The target was 40S ribosomal protein S24, from Eumetazoa.

Target sequence: MADGTATIRTRKFLTNRLLQRKQMVVDVLHPGRPNVSKAEIREKLAKVYKTTADVIFCFGFKTAYGGGRSTGFALIYDSLDFAKKFETKVSLNQTWSL

Starting nanobody: QVQLQESGGGLVQAGGSLRLSCAASGSISSFSFIGWYRQAPGKEREFVAAIILGRILLYADSVKGRFTISRDNAKNTVYLQMNSLKPEDTAVYYCAVERYSDPDPQYWGQGTQVTVSS

Computed backbone of the complex, before any changes:
């Protein structure tokens, strides 16, 4: 029924060339819907960044008081191979300001 | 099922320091997202700091340079070191975690009060 009414905007965008990924804050506007799934957010981001959902990882999405708006974080890797290697490798401390 | 318990809150004078702890009932190395949020009276809960994938540190602009998030996997505990505290930092502080799974539920603690007097 109701379907693609969610709108995605990104901010605090950062390209990390060493880790072959993009890092961003994602805002989701979803009036009339209580939540938007991580799967839907990944698909929408894949379209915006002309890639596939399997290199997109979403974290910490919180719906604002009053509903209809959510904010969270996303990582988009250049390739699945990089995503798999990095996710199993050495922990690196990196600071990313909002 | 994950249980979280925050501690370390209290009353402190402006310019002081506090360290908050969030003890988890399970291994914290399995969490893809570990975060601190806060809620002041009459305001929405707001983001403070997070560790993503065990290595990416995020901070809200309002706390960057003053707060440090960290973790101790052996103790299954997450920390928020808060320095140079301001009255504006007064809030209930909550920790939250996610495992990267589908479905991927969030787990929350009950909160700890931090009060910063001028």
């Amino acid at each position: 029924m109701a379907d693609g009414t969610a709108t995605i905007r990104t901010r605090k965008f950062l390209t990390n060339r060493l880790l072959q990924r993009k890092q961003m804050v994602v805002d989701v506007l979803h009036p009339g819907r209580p939540n938007v799934s991580k799967a839907e957010i990944r698909e929408k981001l894949a379209k915006v960044y002309k890639t596939t959902a399997d290199v997109i990882f979403c974290f910490g999405f919180k719906t604002a008081y009053g509903g209809g708006r959510s904010t969270g974080f996303a990582l988009i890797y250049d390739s699945l191979d990089f995503a798999k290697k990095f996710e199993t490798k050495v922990s690196l401390n990196q600071t990313w300001s909002l | 099922q994950v249980q979280l318990q925050e501690s370390g809150g209290g009353l402190v004078q402006a310019g002081g320091s506090l360290r908050l702890s969030c003890a988890a009932s399970g291994s914290i190395s399995s969490f893809s997202f570990i975060g601190w949020y806060r809620q002041a009276p009459g305001k929405e809960r707001e983001f403070v700091a997070a560790i993503i994938l065990g290595r990416i540190l995020l901070y809200a602009d309002s706390v960057k340079g003053r707060f440090t998030i960290s973790r101790d996997n052996a103790k299954n505990t997450v920390y928020l070191q808060m320095n140079s505290l301001k009255p504006e930092d007064t809030a209930v502080y909550y920790c939250a975690v996610e495992r990267y799974s589908d479905p991927d539920p969030q787990y929350w603690g009950q909160g700890t009060q931090v009060t910063v007097s001028s």

All structures and outcomes here were computed predictions, not measurements.

The first mutant combined Ser32→Asp and Glu98→Phe (numbered sequentially, not by an antibody scheme). Binder Ser32 had rested on target Phe59, while Glu98 formed a salt bridge with target Lys38 and hydrogen-bonded to the target's Gly60 backbone. Calculations indicated that the pair strongly disfavored complex formation. No reliable pose emerged, but phenylalanine could supply neither polar interaction, a plausible cost.

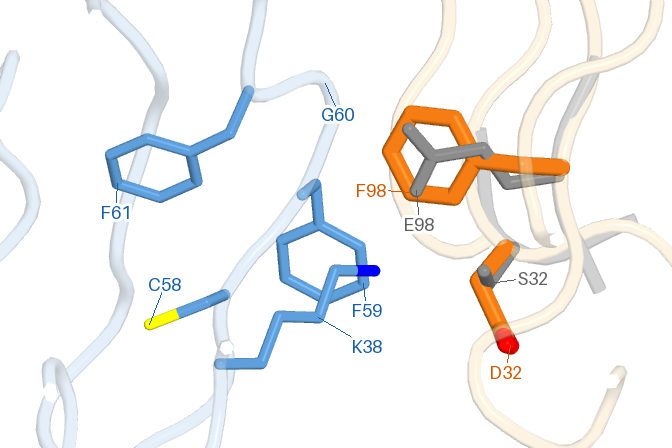
Glu98→Phe and Ser32→Asp are overlaid on the earlier pose, with old side chains gray, new ones orange, and target residues, including Lys38 and Phe59, blue. The close-ups each come from a single predicted structure, whose polar contacts are dashed; the text goes by what most predictions agree on, which may be fewer bonds.

Leu53→Glu and Leu57→Ile altered leucines that touched target Phe59 and Asn93, respectively. Judged against the current lead, still the starting design, they diminished predicted binding. Glu53 lay against target Phe59 and Phe86, probably a poor environment for a charge, and position 57 lost its steady contacts, including backbone hydrogen bonds to target Gln94 and Trp96.

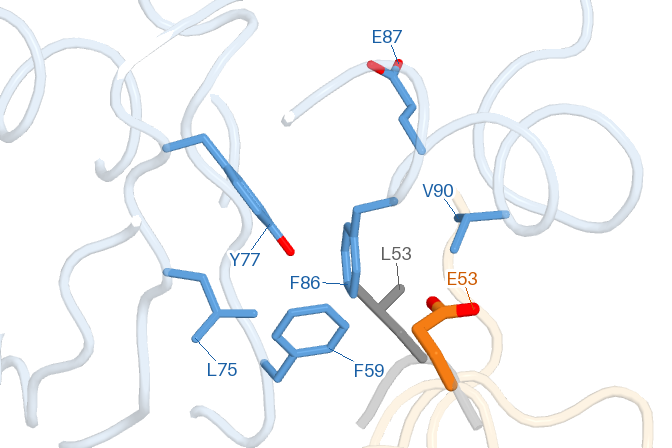
Leu53→Glu is shown with target Phe59 and Phe86.

Next came Leu58→Val, beside target Phe73 and Trp96, and Gln106→Trp, beside target Lys62. The predicted change in binding was negligible, and neither was kept. Val58 retained both aromatic partners and added target Leu98, while Trp106 shifted to target Gly60 and Phe61, perhaps an even trade overall.

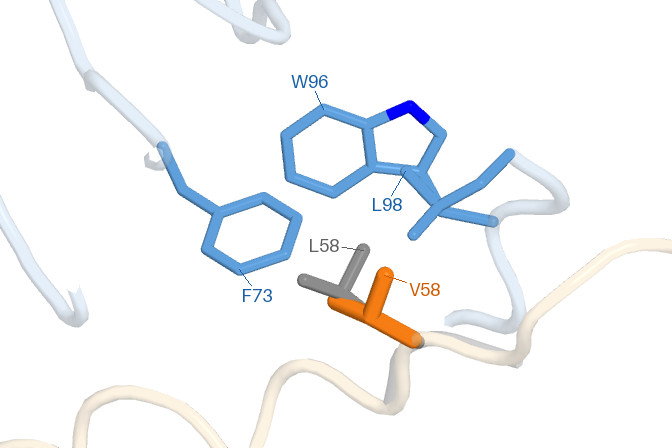
Leu58→Val is shown with target Phe73, Trp96 and Leu98.

Ile52→Lys and Leu58→Trp changed two neighbors of target Phe73, the first also touching target Phe59. With both present, the binder's hold was predicted to loosen greatly. The complex could not be modelled reliably; charge, extra bulk or both may have disrupted this hydrophobic patch.

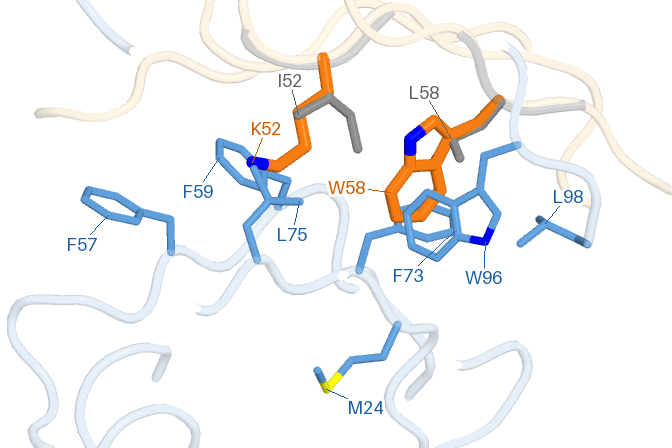
Leu58→Trp and Ile52→Lys are overlaid on the earlier pose near target Phe59, Phe73 and Trp96.

Consider Phe33→Ala with Leu58→Phe. Binder Phe33 had covered target Phe59, Gly60 and Phe73, while Leu58 met target Phe73 and Trp96. The pair hurt predicted binding. In a different pose, Ala33 only grazed target Phe59, and Phe58 met target Gln23, Phe59, Phe73 and Leu75. Removing one ring and adding another may have redirected docking.

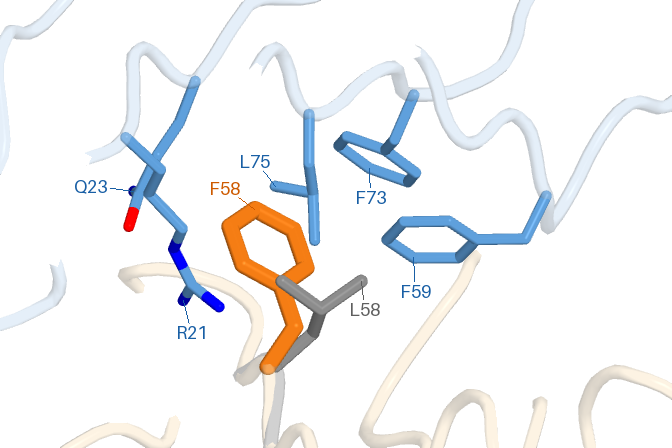
Leu58→Phe appears near target Phe59 and Phe73, with the old binder overlaid on the new pose.

Phe33→Leu, Tyr100→Glu and Asp104→Thr replaced the ring over target Phe59 and Phe73, another against target Phe57 and Phe59, and a salt bridge partner of target Lys38. Calculations indicated that complex formation was strongly disfavored. Without a dependable pose, lost aromatic packing and charge pairing were only likely explanations.

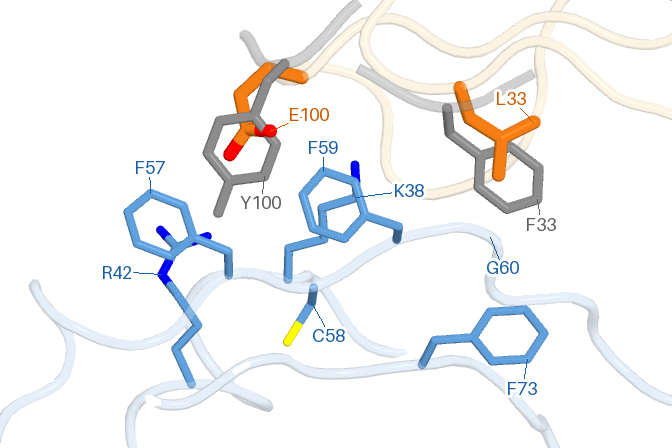
Tyr100→Glu and Phe33→Leu are shown with target Phe57, Phe59 and Phe73.

Leu58→Val returned beside target Phe73 and Trp96, now with Tyr59→Phe. Binder Tyr59 had touched target Thr95 and formed backbone hydrogen bonds with target Trp96 and Leu98. Relative to the current lead, this mutant improved predicted binding and was carried forward. Val58 again added target Leu98, while binder Phe59 preserved the tyrosine's contacts. The hydroxyl seemed dispensable, but neither replacement was tested alone.

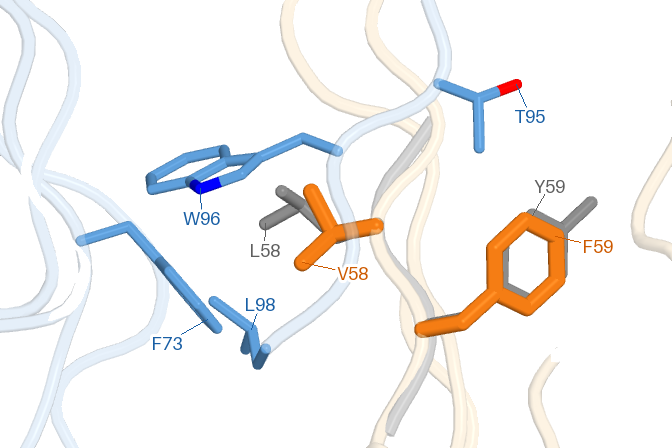
Tyr59→Phe and Leu58→Val are shown with target Thr95, Trp96 and Leu98.

Val58→Ile enlarged the residue among target Phe73, Trp96 and Leu98, and Asp102→Ser changed one that brushed target Ala39. The predicted result was a decrease in binding. Ile58 kept the same partners, Ser102 grazed target Lys38, binder Arg55 gained packing against target Phe86, and binder Asp61 left target Leu98. These shifts offered no clear explanation.

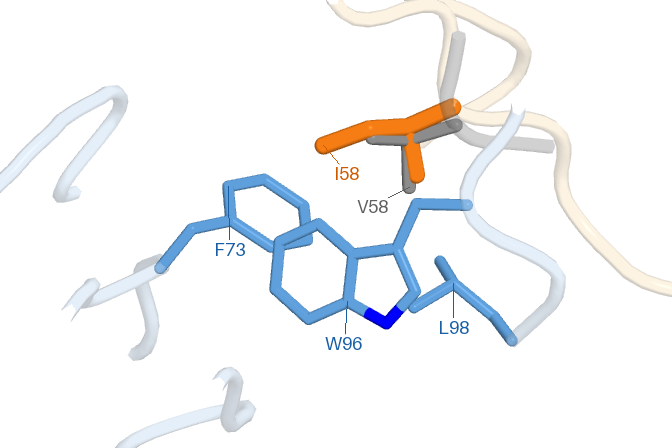
Val58→Ile is shown with target Phe73, Trp96 and Leu98.

Arg55→Ser accompanied Glu98→Tyr. Binder Arg55 had hydrogen-bonded to the target backbone at Phe86 and Gln94, while Glu98 paired with target Lys38. With these replacements, the hold was expected to weaken sharply. No trustworthy pose remained. As in the first mutant, losing the Glu98 salt bridge was a possible cause.

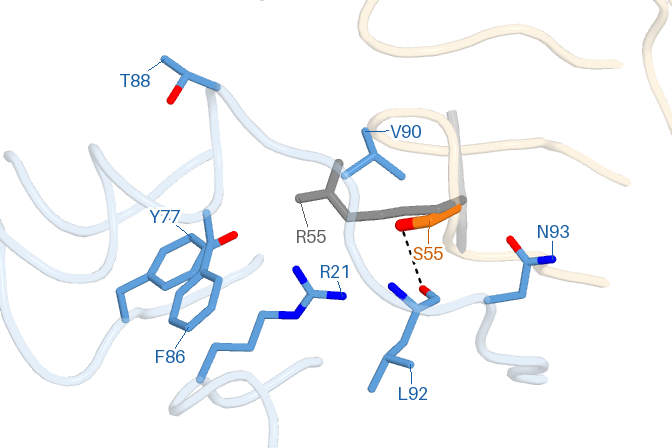
Arg55→Ser is shown with target Arg21 and Phe86.

Take Ile52→Val, Leu57→Lys and Tyr100→Phe. The original residues had contacted, respectively, target Phe59 and Phe73, the backbone of target Gln94 and Trp96, and target Phe57 and Phe59. The combination badly hurt predicted binding and left the pose uncertain. Thinner packing at binder position 52 or the new charge at 57 may have contributed.

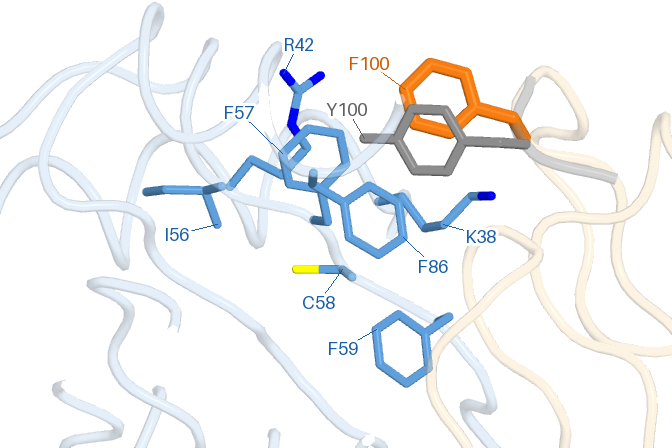
Tyr100→Phe is shown with target Phe57, Cys58 and Phe59.

Ser32→Asp and Tyr100→Leu changed neighbors of target Phe59, while Leu57→Ala trimmed the residue paired with target Gln94 and Trp96. Calculations indicated that these replacements disfavored complex formation. Ala57 and Leu100 kept their contacts, but Asp32 scarcely reached target Phe59. Losses elsewhere, including the salt bridge from binder Asp104 to target Lys38, suggested a wider loosening.

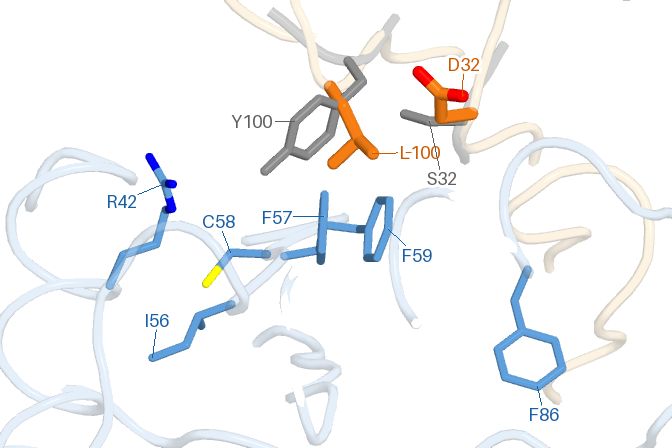
Tyr100→Leu and Ser32→Asp are shown with target Phe57 and Phe59.

Another mutant carried Ser32→Arg, Leu57→Met and Pro105→Phe. Binder Ser32 had touched target Phe59, Leu57 had paired with target Gln94 and Trp96, and Pro105 had no lasting contact. Judged against the current lead, it conferred improved predicted binding and took over. Arg32 added a hydrogen bond to the target's Cys58 backbone, Met57 added packing against target Asn93, and Phe105 found no steady partner. Longer reach may have helped, although binder Asp104 also exchanged its salt bridge with target Lys38 for a bond to that residue's backbone.

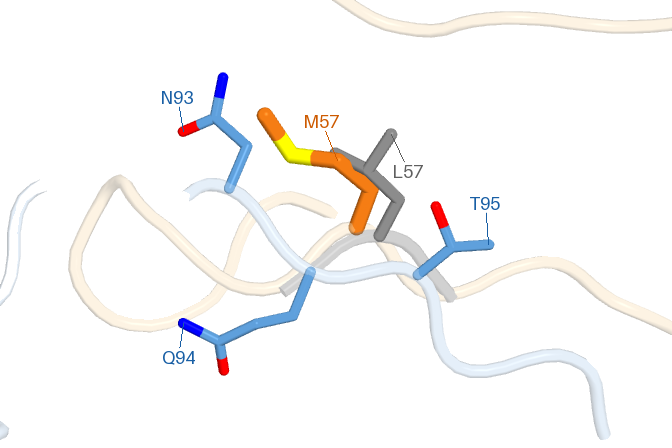
Leu57→Met is shown with target Asn93, Gln94 and Thr95.

Arg32→Lys, Phe33→Asn and Leu53→Met all altered residues surrounding target Phe59. The computed change in binding was a large decrease. The pose shifted: Lys32 had no stable contact, Asn33 skimmed target Cys58 and Phe59, and Met53 met target Phe57. Binder Ile52 also left target Phe73. The smaller, polar asparagine probably covered this aromatic surface poorly, though its effect was not isolated.

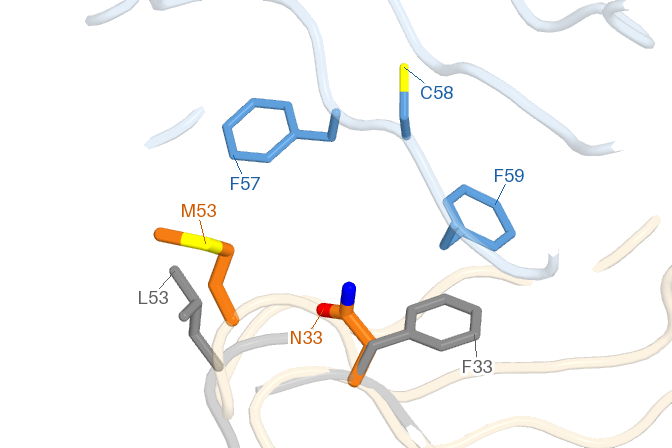
Leu53→Met and Phe33→Asn appear near target Phe57 and Phe59, with the old binder overlaid on the new pose.

Arg55→Tyr came with Ile56→Glu. Binder Arg55 had bonded to the target backbone at Phe86, Glu87, Val90 and Gln94, and Ile56 had leaned on target Arg21, Leu75 and Trp96. With both replaced, the modelled hold loosened greatly. Glu56 formed a salt bridge with target Arg21 and a hydrogen bond with target Trp96, but Tyr55 made only glancing contacts. The gains apparently could not repay the lost bonds and packing.

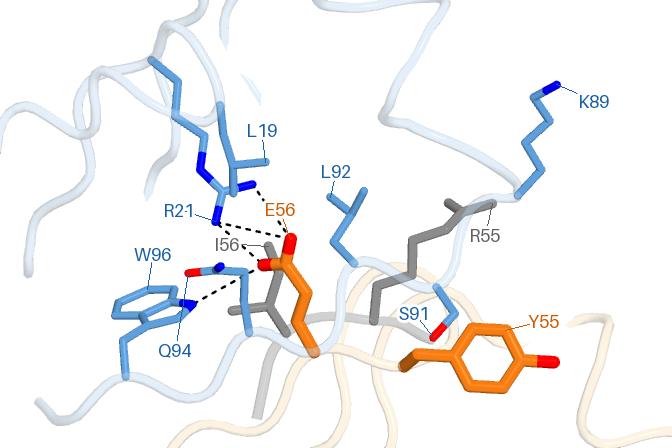
Arg55→Tyr and Ile56→Glu are shown with target Arg21, Gln94 and Trp96.

Now consider Phe33→Tyr, over target Phe59, Gly60 and Phe73, and the binder's own Phe59→Leu, beside target Thr95. They left predicted binding about the same and were not retained. Tyr33 preserved the ring's contacts, while Leu59 lost target Thr95 but kept its backbone bonds. Conserving the ring and the backbone pairing may have sufficed.

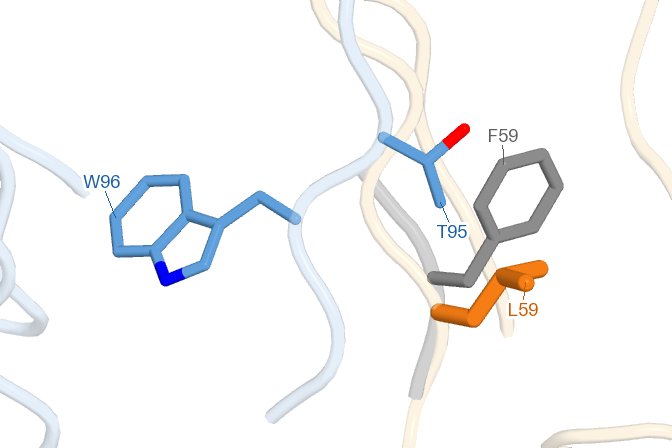
Binder Phe59→Leu is shown with target Thr95 and Trp96.

Ile34→Glu changed a residue without steady target contact, and Gln106→Met one that hydrogen-bonded to the target's Phe61 backbone. Calculations indicated that the pair favored complex formation, making this the current lead. Glu34 still lacked a target partner, while Met106 settled against target Gly60. Binder Glu98 now bonded to the target's Phe61 backbone, and binder Trp108 regained target Lys62, so the benefit may have been partly indirect.

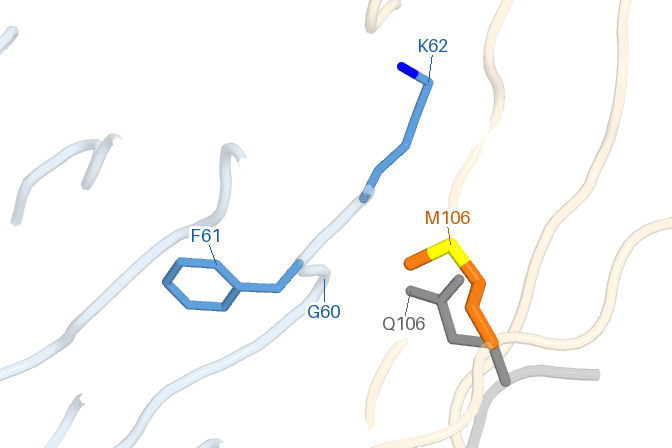
Gln106→Met is shown with target Gly60, Phe61 and Lys62.

Phe33→Ile and Leu53→Lys altered residues against target Phe59, while Asp104→Glu lengthened one contacting target Ser37 and the Lys38 backbone. Compared with the current lead, predicted binding was greatly diminished. No credible pose resulted; losing a ring and adding charge beside an aromatic patch were plausible causes.

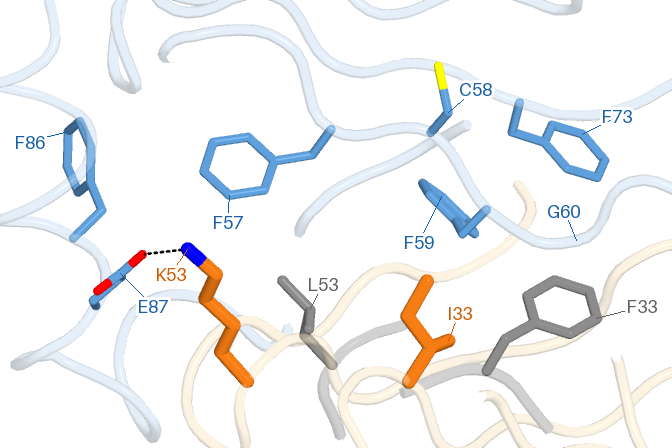
Phe33→Ile and Leu53→Lys are shown with target Phe59, Phe73 and Phe86.

Arg55→Leu, Val58→Asn and Asp104→Trp changed residues that met, respectively, the target's Gln94 backbone, its Phe73, Trp96 and Leu98 cluster, and its Ser37 and Lys38. The predicted change in binding was a steep decrease. The pose was unresolved, but a polar amide in the hydrophobic cluster or a bulky ring beside target Lys38 could have fitted poorly.

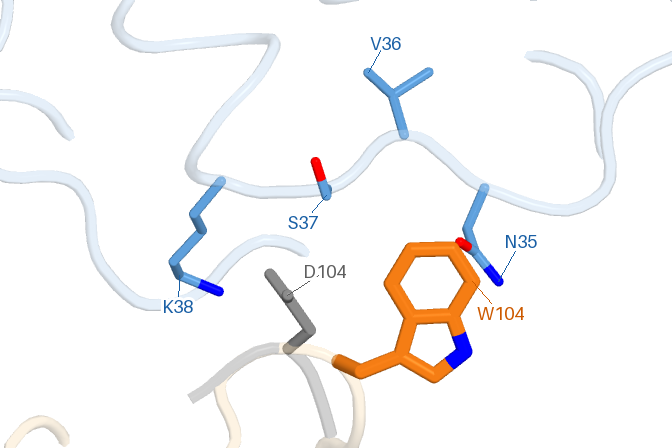
Asp104→Trp is overlaid on the earlier pose near target Ser37 and Lys38.

The best design carried Ser32→Arg, Ile34→Glu, Leu57→Met, Leu58→Val, Tyr59→Phe, Pro105→Phe and Gln106→Met, and was predicted to bind far better than the starting nanobody.

Final sequence: QVQLQESGGGLVQAGGSLRLSCAASGSISSFRFEGWYRQAPGKEREFVAAIILGRIMVFADSVKGRFTISRDNAKNTVYLQMNSLKPEDTAVYYCAVERYSDPDFMYWGQGTQVTVSS

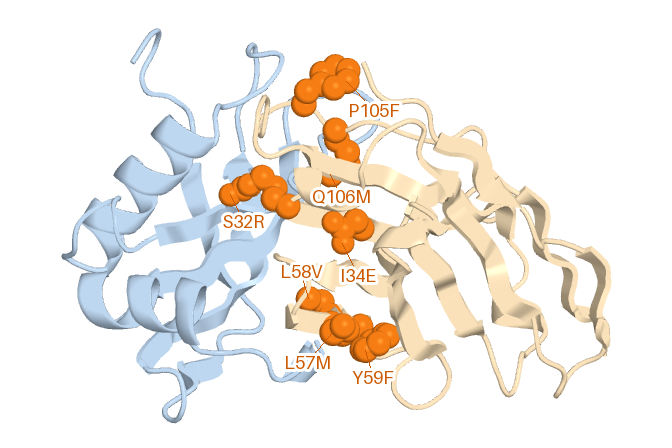
The final complex is shown with the target pale blue, the binder pale orange, and side chains differing from the start as orange spheres.

Overall, the predictions favored hydrophobic cover over target Phe59 and Phe73, supplied by an aromatic ring at binder position 33 together with Ile52 and Leu53. They also favored backbone pairing between binder positions 55, 57 and 59 and target Gln94, Trp96 and Leu98. In the best design, that binder strand carried Arg55, Ile56, Met57, a compact Val58 and Phe59.

Around this core, the preferred binder reached the target backbone with Arg32, engaged target Lys38 with Glu98 and Asp104, and laid Met106 against target Gly60. Because replacements always came in groups, individual preferences remained inferences. The predictions argued against losing the ring at binder position 33, placing charge at 52 or 53, putting large aromatic or polar residues at 58, and giving up Arg55 or Glu98.